Researcher: The target is a MIP18 family-like domain-containing protein from Mesangiospermae.

Target sequence: MYVLVIFDLRSINIVRDIRDPEHPYSLEQLSVLSEESITVDEKLDRILITFTPTIQHCSMATVIGLCLRIKLKDCFPPHFKVDIKVAPGSHADEEAVNKQLNDKERIVAAMENPNLRQLVDECLYSSEL

Starting minibinder: SHRKFFKKFRKVIRVLKESGDDEEGKKEIKKLLKKFSPDELNLAFSILEFMGLDPILEKVLNQ

Backbone model:
């Protein structure tokens, strides 16, 4: 298990280099994520990420949230509870996006969809050619 | 590699959110989607299904 190693590292390092699905920049470069975005509760084995979409991301906030969820699933032990939300007051569709990202059956279906997996994998691991 | 797709797709999402329930909006979505390749349509369907917006798109495509 990677639990102790992850707790010894700043959690932003896990997600800061995720690429935006549309633009040639990382989520940290676009100020979607910062150190303040991430809360780890080691006693309860919980992670909360609250990200801030920009106006360029307003239609793609759910794709960004999916990328975050999958990356954290790959990096944290399976017993960790991962919560991903749009920052309060930062997006007109905040409630809809948060509902979609908290719907476990919807997330499972998305992870099984090969088109979405390919898109997500490109954001997480691609060097663009 | 998805810049062209998302540029077009953003317009579809905007119309769905602003006019997705009226006939003028559905006609505009159909016009926009005609510019998508089959692979782009598959990706668009997948994202819209994740967003819960796929029922409107199905009506437009199935007539």
């Amino acid at each position: 298990m990677y639990v102790l190693v992850i707790f010894d590292l700043r959690s932003i390092n896990i997600v800061r280099d995720i690429r935006d699905p549309e633009h040639p920049y990382s989520l940290e470069q676009l100020s979607v994520l910062s150190e303040e975005s991430i809360t780890v509760d080691e006693k309860l084995d919980r992670i909360l990420i609250t990200f801030t979409p920009t106006i360029q991301h307003c239609s793609m906030a759910t794709v960004i949230g999916l990328c975050l969820r999958i990356k954290l699933k790959d990096c944290f032990p399976p017993h960790f509870k991962v919560d991903i939300k749009v920052a309060p007051g930062s997006h007109a569709d905040e409630e809809a996006v948060n509902k979609q990202l908290n719907d476990k059956e919807r997330i499972v279906a998305a992870m099984e969809n090969p088109n979405l997996r390919q898109l997500v994998d490109e954001c997480l691991y691609s060097s663009e050619l | 590699s998805h810049r062209k797709f998302f540029k077009k797709f953003r317009k579809v999402i905007r119309v769905l959110k602003e006019s997705g329930d009226d006939e003028e909006g559905k006609k505009e979505i159909k016009k926009l989607l005609k510019k998508f390749s089959p692979d782009e349509l598959n990706l668009a369907f997948s994202i819209l299904e994740f967003m819960g917006l796929d029922p409107i798109l199905e009506k437009v495509l199935n007539q």

Modeller: The structures and binding effects, however plausible, are computed rather than measured.

Researcher: The first step swaps L to K at position 43 and S to N at position 46. The leucine rests on target N115 and L119; the serine hydrogen-bonds to target N113 and N115 and touches L116. Is this an upgrade?

Modeller: No, a large predicted downgrade. No reliable bound arrangement emerges, so contacts cannot explain it. Charge beside a target leucine may be costly. The starting design stays.

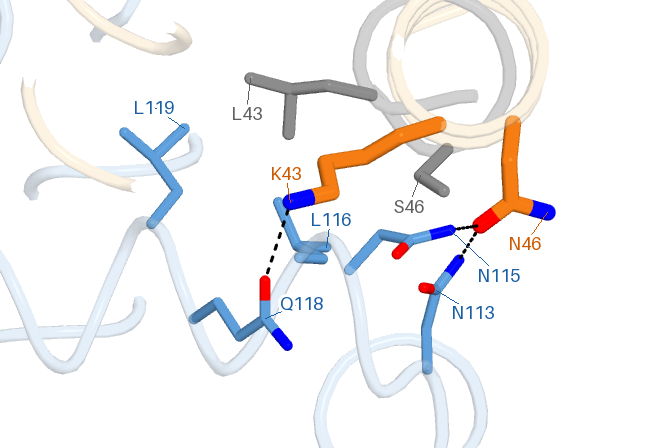
L to K at position 43 and S to N at position 46 (old side chains gray, new orange), near target N113, N115 and L119 (blue). Dashes in these pictures mark polar contacts in a single prediction; only those that persist from model to model count as bonds in the text.

Researcher: Next come H to R at position 2, N to D at position 42 and S to A at position 46. The histidine touches target L119 and hydrogen-bonds to E122, the asparagine grazes target N115, and the serine bonds to N113 and N115. Upgrade or downgrade?

Modeller: A predicted upgrade, and the new running best. Binder R2 forms a salt bridge with target E122. Binder D42 takes over the hydrogen bonds to target N113 and N115, while binder A46 nestles against target N113 and L116. Charge pairing plausibly helps, but no swap is isolated.

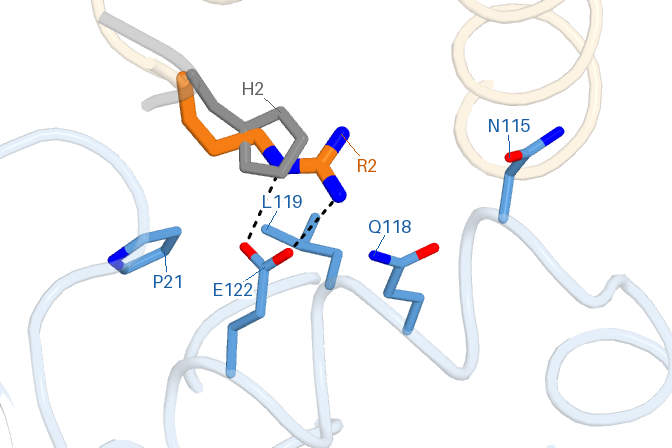
H to R at position 2, near target L119 and E122.

Researcher: Is binding preserved with F to S at position 9 and L to R at position 43? The phenylalanine lies against target M60, the leucine against N115 and L116.

Modeller: No, it is predicted to fall sharply. Binder S9 hardly reaches target M60. Binder R43 pairs with target E122, but binder R2 loses that bridge and D42 loses both hydrogen bonds. The arginines may compete for one partner.

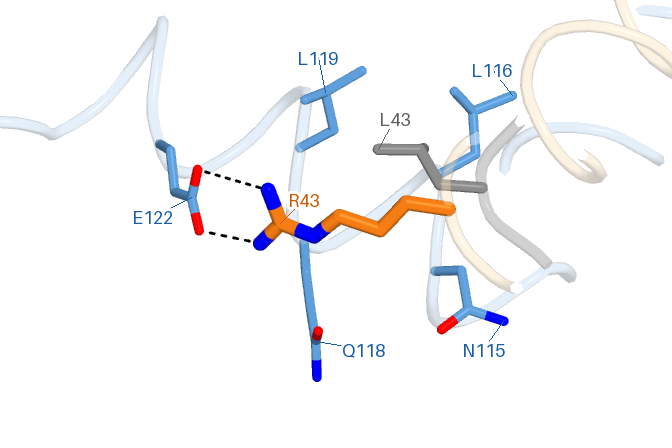
L to R at position 43, near target N115, L116 and E122.

Researcher: Take E to D at position 49 and M to K at position 51. The old residues make backbone hydrogen bonds with target R106 and Q100 respectively, and the methionine touches T62. An upgrade?

Modeller: No, a large computed downgrade, with no dependable complex to inspect. Positive charge may be unwelcome near target T62.

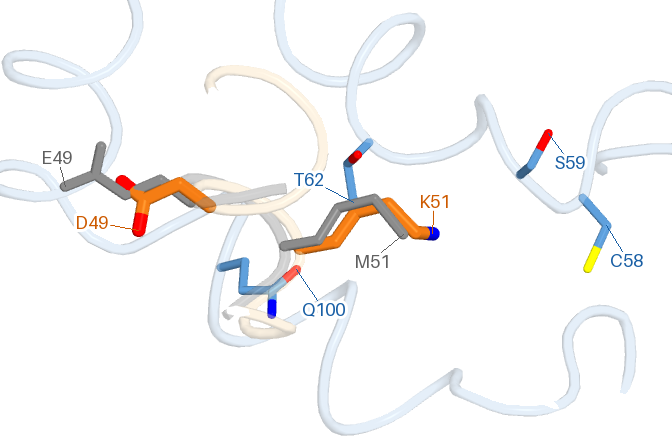
E to D at position 49 and M to K at position 51, with target S59, T62 and Q100.

Researcher: Now R to K at position 10, I to V at position 13 and L to W at position 43. The arginine bridges to target E22, the isoleucine touches S59, and the leucine meets N115 and L116. Upgrade or downgrade?

Modeller: A steep predicted downgrade. Binder K10 and V13 keep those partners, and W43 lies against target N115, Q118 and L119. However, binder R2 loses its salt bridge and D42 its hydrogen bonds. Those losses may matter, though the responsible swap is unclear.

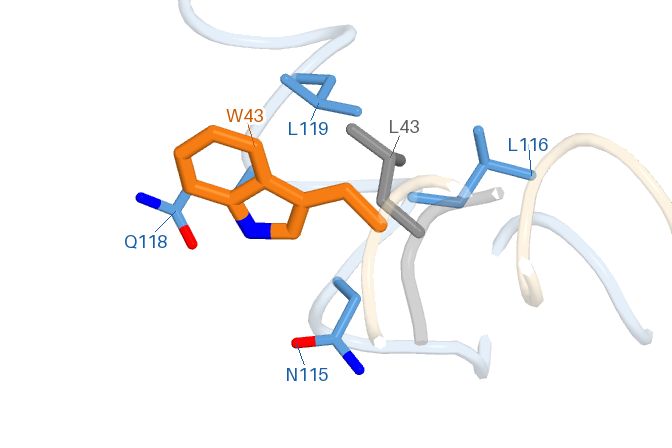
L to W at position 43, near target N115, Q118 and L119.

Researcher: Is binding preserved with A to K at position 46 and F to M at position 50? The alanine touches target N113 and L116; the ring sits among target T62, L66, Q100, L101, R106, I107 and A110.

Modeller: No, modelled binding is greatly reduced. Binder K46 adds target A110, but binder M50 keeps only target T62, L66 and A110. Methionine probably fills this largely nonpolar pocket less well, though the lysine may also hurt.

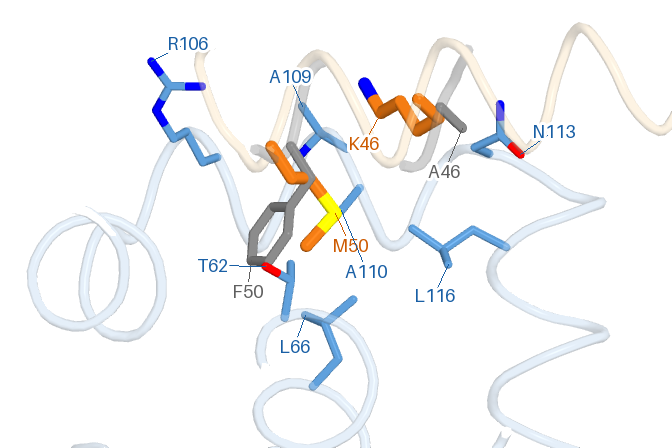
A to K at position 46 and F to M at position 50, near target T62, L66, A110 and N113.

Researcher: Is D to G at position 39 with F to Y at position 50 an upgrade? The aspartate only brushes target N115, while the phenylalanine fills that pocket.

Modeller: No, a predicted downgrade. Binder Y50 hydrogen-bonds to the target's T62 backbone but loses L101 and I107. Binder G39 makes no lasting contact, and D42 loses its hydrogen bonds. The hydroxyl may shift the ring, or glycine may loosen the third helix.

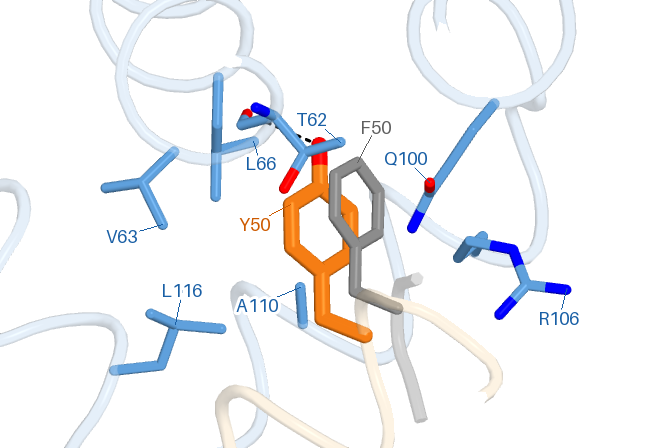
F to Y at position 50, near target T62, L66, R106 and A110.

Researcher: Next are I to V at position 13, which touches target S59, and M to E at position 51, which touches target T62 and has a backbone bond with Q100. Upgrade or downgrade?

Modeller: A computed upgrade, so both swaps join the running best. Those contacts remain, binder E51 adds a hydrogen bond to target T62, and binder R2 gains a backbone bond with target P21. A carboxylate suits threonine's hydroxyl, which may explain the gain, although the valine could contribute.

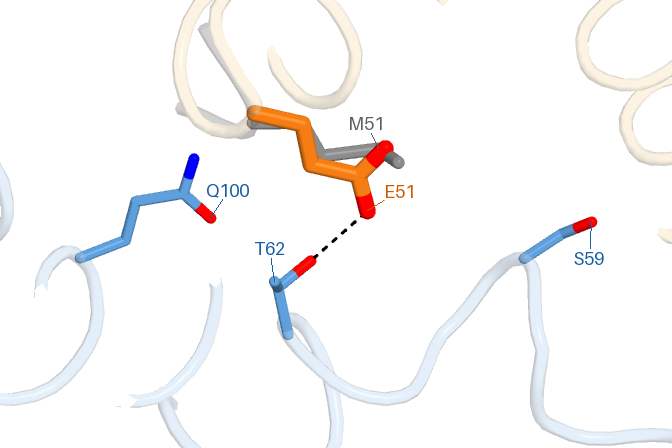
M to E at position 51, near target S59, T62 and Q100.

Researcher: Does binding survive R to N at position 2 and R to Y at position 10? These arginines pair with target E122 and E22 respectively.

Modeller: It is predicted to weaken. Both salt bridges become hydrogen bonds, and the backbone bond with target P21 disappears, although binder Y10 reaches target M60. Neutral side chains probably complement these glutamates less well.

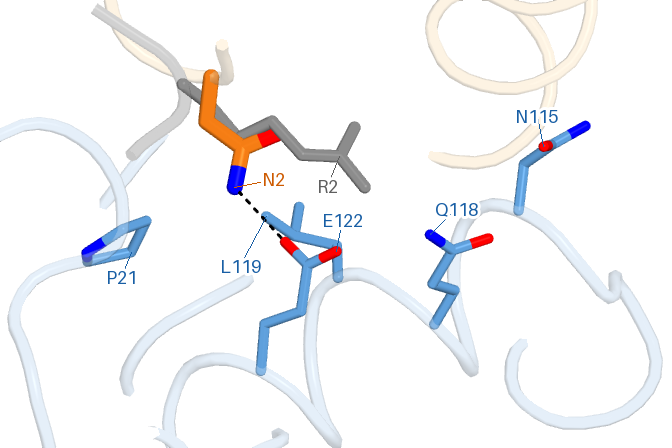
R to N at position 2, near target P21, L119 and E122.

Researcher: This step combines R to Y at position 10, K to A at position 26 and P to E at position 38. Only the arginine has a steady partner, target E22. An upgrade?

Modeller: No, a modelled downgrade. Binder Y10 settles against target S59, M60 and V63, and the bridges to target E22 and E122 both vanish. The new packing seemingly fails to repay them.

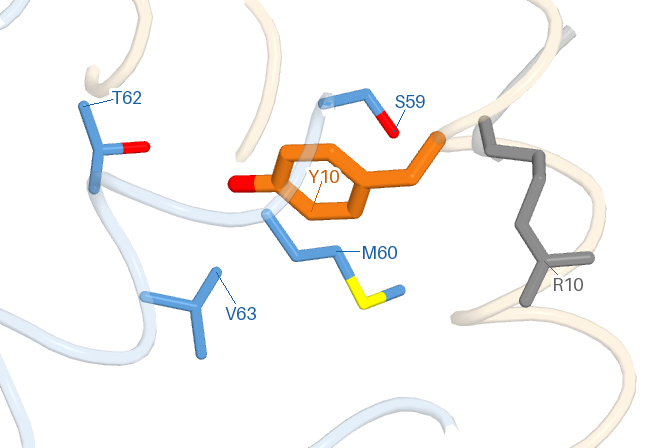
R to Y at position 10, with the old binder overlaid on the new pose, near target S59, M60 and V63.

Researcher: Consider F to I at position 6 and V to S at position 13. The phenylalanine spans target P21, E22, M60 and L119, and the valine touches S59. Upgrade or downgrade?

Modeller: A large predicted downgrade. Binder I6 no longer reaches target L119, and binder S13 has no lasting partner. The smaller side chains probably leave the first helix less snugly seated.

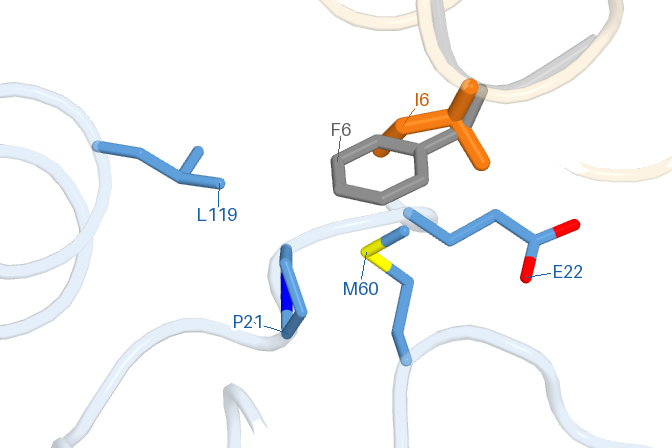
F to I at position 6, near target P21, E22, M60 and L119.

Researcher: Is binding preserved with R to Y at position 10 and D to N at position 42? The arginine pairs with target E22, and the aspartate bonds to N113 and N115.

Modeller: No, predicted binding drops steeply. Binder Y10 merely skims target C58 and S59, and binder N42 scarcely reaches target N113 and N115. Losing polar links on two helices is the likely cost.

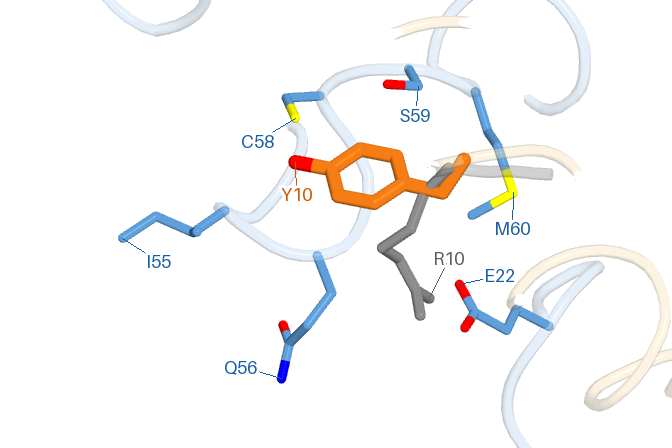
R to Y at position 10, near target E22, C58 and S59.

Researcher: Is R to Y at position 10 with D to R at position 39 an upgrade? The old arginine bridges to target E22, while the aspartate grazes N115.

Modeller: No, a large computed downgrade. The binder's placement is too uncertain for contacts to explain it.

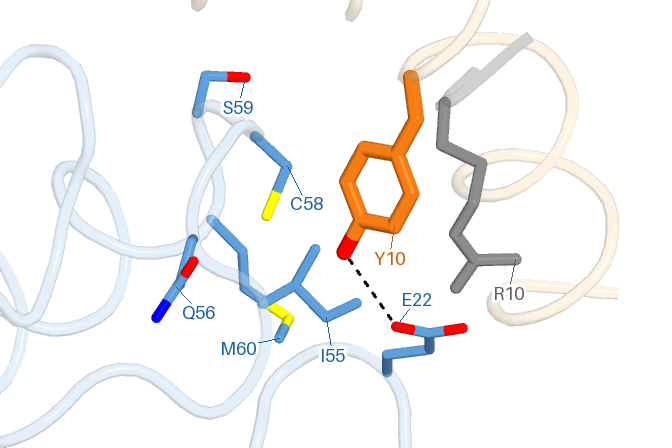
R to Y at position 10, with target E22, S59 and M60.

Researcher: Now F to M at position 6 and E to M at position 51. The ring meets target P21, E22, M60 and L119; the glutamate hydrogen-bonds to target T62. Upgrade or downgrade?

Modeller: A predicted downgrade. Binder M6 keeps the ring's partners, but binder M51 loses the hydrogen bond to target T62. Backbone bonds with target P21 and from binder F50 to target R106 also go. These lost bonds may explain it, though either swap could be responsible.

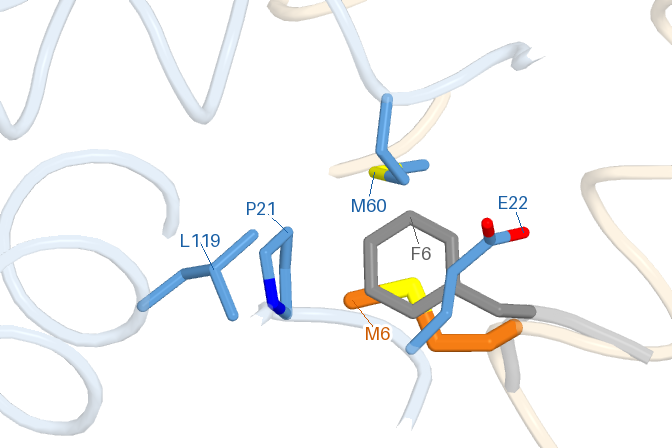
F to M at position 6, near target P21, E22, M60 and L119.

Researcher: Starting from those same contacts, is binding preserved with F to L at position 6 and E to R at position 51?

Modeller: No, modelled binding is much weaker. Binder L6 loses target P21 and L119. Binder R51 gains a salt bridge with target D93 but gives up the hydrogen bond to T62. The new bridge apparently cannot offset the losses.

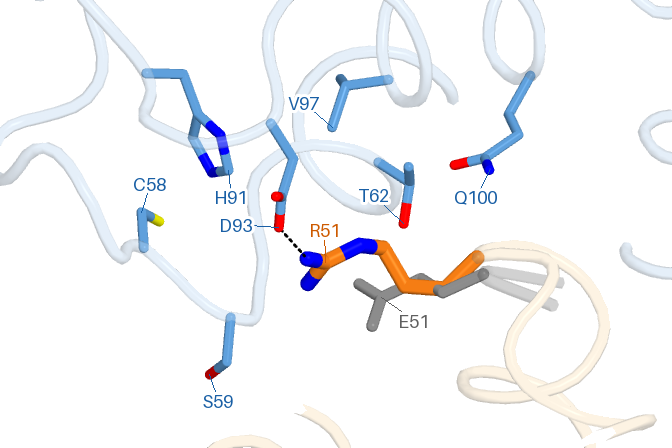
E to R at position 51, near target T62, D93 and Q100.

Researcher: Take R to K at position 10 and L to S at position 43. The arginine pairs with target E22, and the leucine covers N115, L116 and L119. An upgrade?

Modeller: No, a steep predicted downgrade, without a trustworthy bound structure. Serine may be too small and polar for the target's leucines, and lysine may replace arginine poorly.

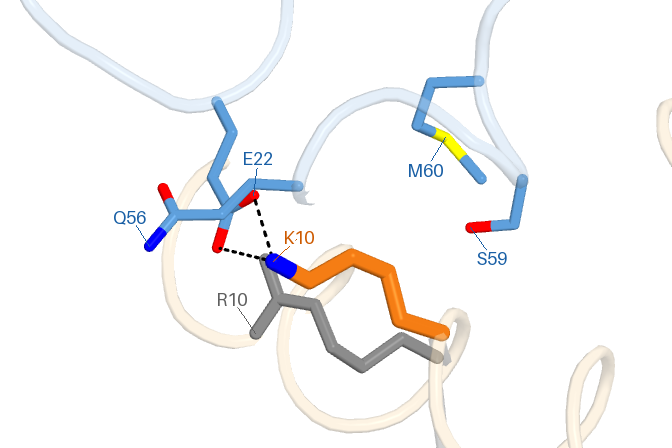
R to K at position 10, with target E22, S59 and M60.

Researcher: What about R to Y at position 10 with D to K at position 39? Again, the arginine bridges to target E22 and the aspartate brushes N115. Upgrade or downgrade?

Modeller: A large modelled downgrade, with no reliable contacts to read. Both positive residues tried at position 39 fare alike, hinting that charge reversal there hurts, but each comes with the tyrosine.

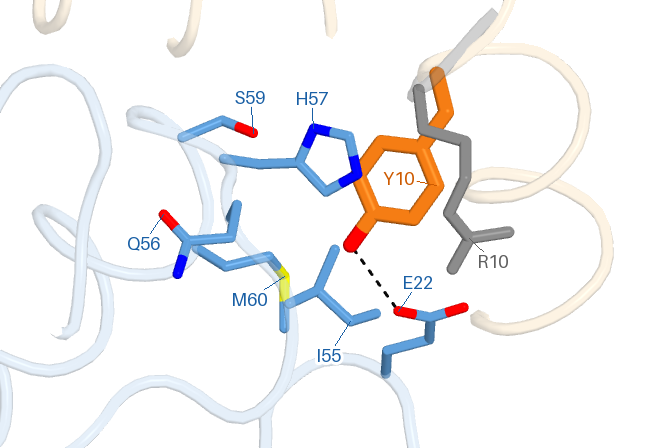
R to Y at position 10, with target E22, H57 and S59.

Researcher: Is binding preserved with V to R at position 13 and L to W at position 43? The valine touches target S59, the leucine N115, L116 and L119.

Modeller: Preserved and improved, the predictions say, so both join the running best. Binder R13 keeps target S59 and adds a salt bridge with D93. Binder W43 lies across target N115, Q118 and L119 and hydrogen-bonds to Q118. Either gain could explain the result. Tryptophan also appeared in an earlier steep downgrade, so its effect may depend on the other residues, or lysine at position 10 may have caused that loss.

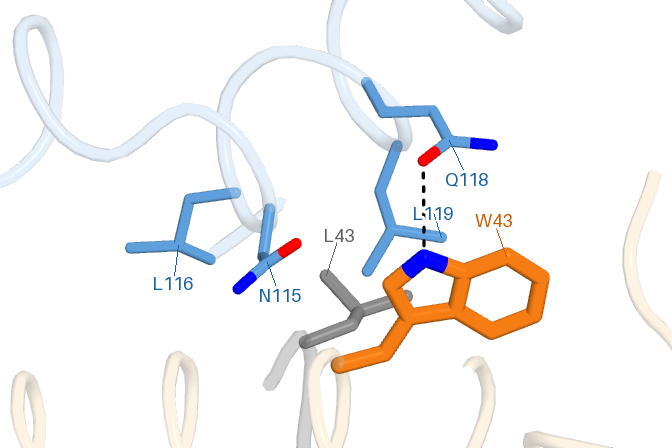
L to W at position 43, near target N115, L116, Q118 and L119.

Researcher: Which design is best overall?

Modeller: That one, which is predicted to bind far better than the start. It carries H to R at position 2, I to R at position 13, N to D at position 42, L to W at position 43, S to A at position 46 and M to E at position 51.

Final sequence: SRRKFFKKFRKVRRVLKESGDDEEGKKEIKKLLKKFSPDELDWAFAILEFEGLDPILEKVLNQ

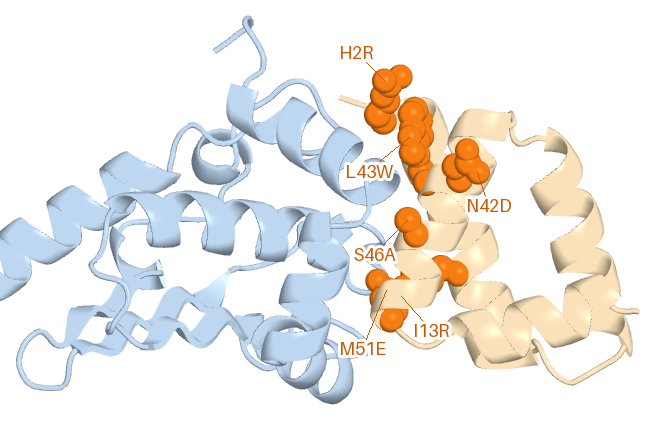
The final complex, with the target pale blue, the binder pale orange and side chains that differ from the start as orange spheres.

Researcher: What does this target want from a binder?

Modeller: Swaps always come in groups here, so each preference is an inference. The predictions favor positive side chains facing the target's acids: binder R2 at target E122, binder R10 at target E22, and binder R13 and K17 at target D93. They favor phenylalanine at position 6, against target P21 and M60, and at position 50, in the pocket around target L101, I107 and A110. Position 43 suits a large hydrophobic residue over target L119, and position 46 a small one. Carboxylates suit position 42, beside target N115, and position 51, at target T62.

The predictions disfavor replacing binder R10, shrinking either of those phenylalanines or adding a hydroxyl at position 50, and placing positive charge at positions 39, 43, 46 or 51.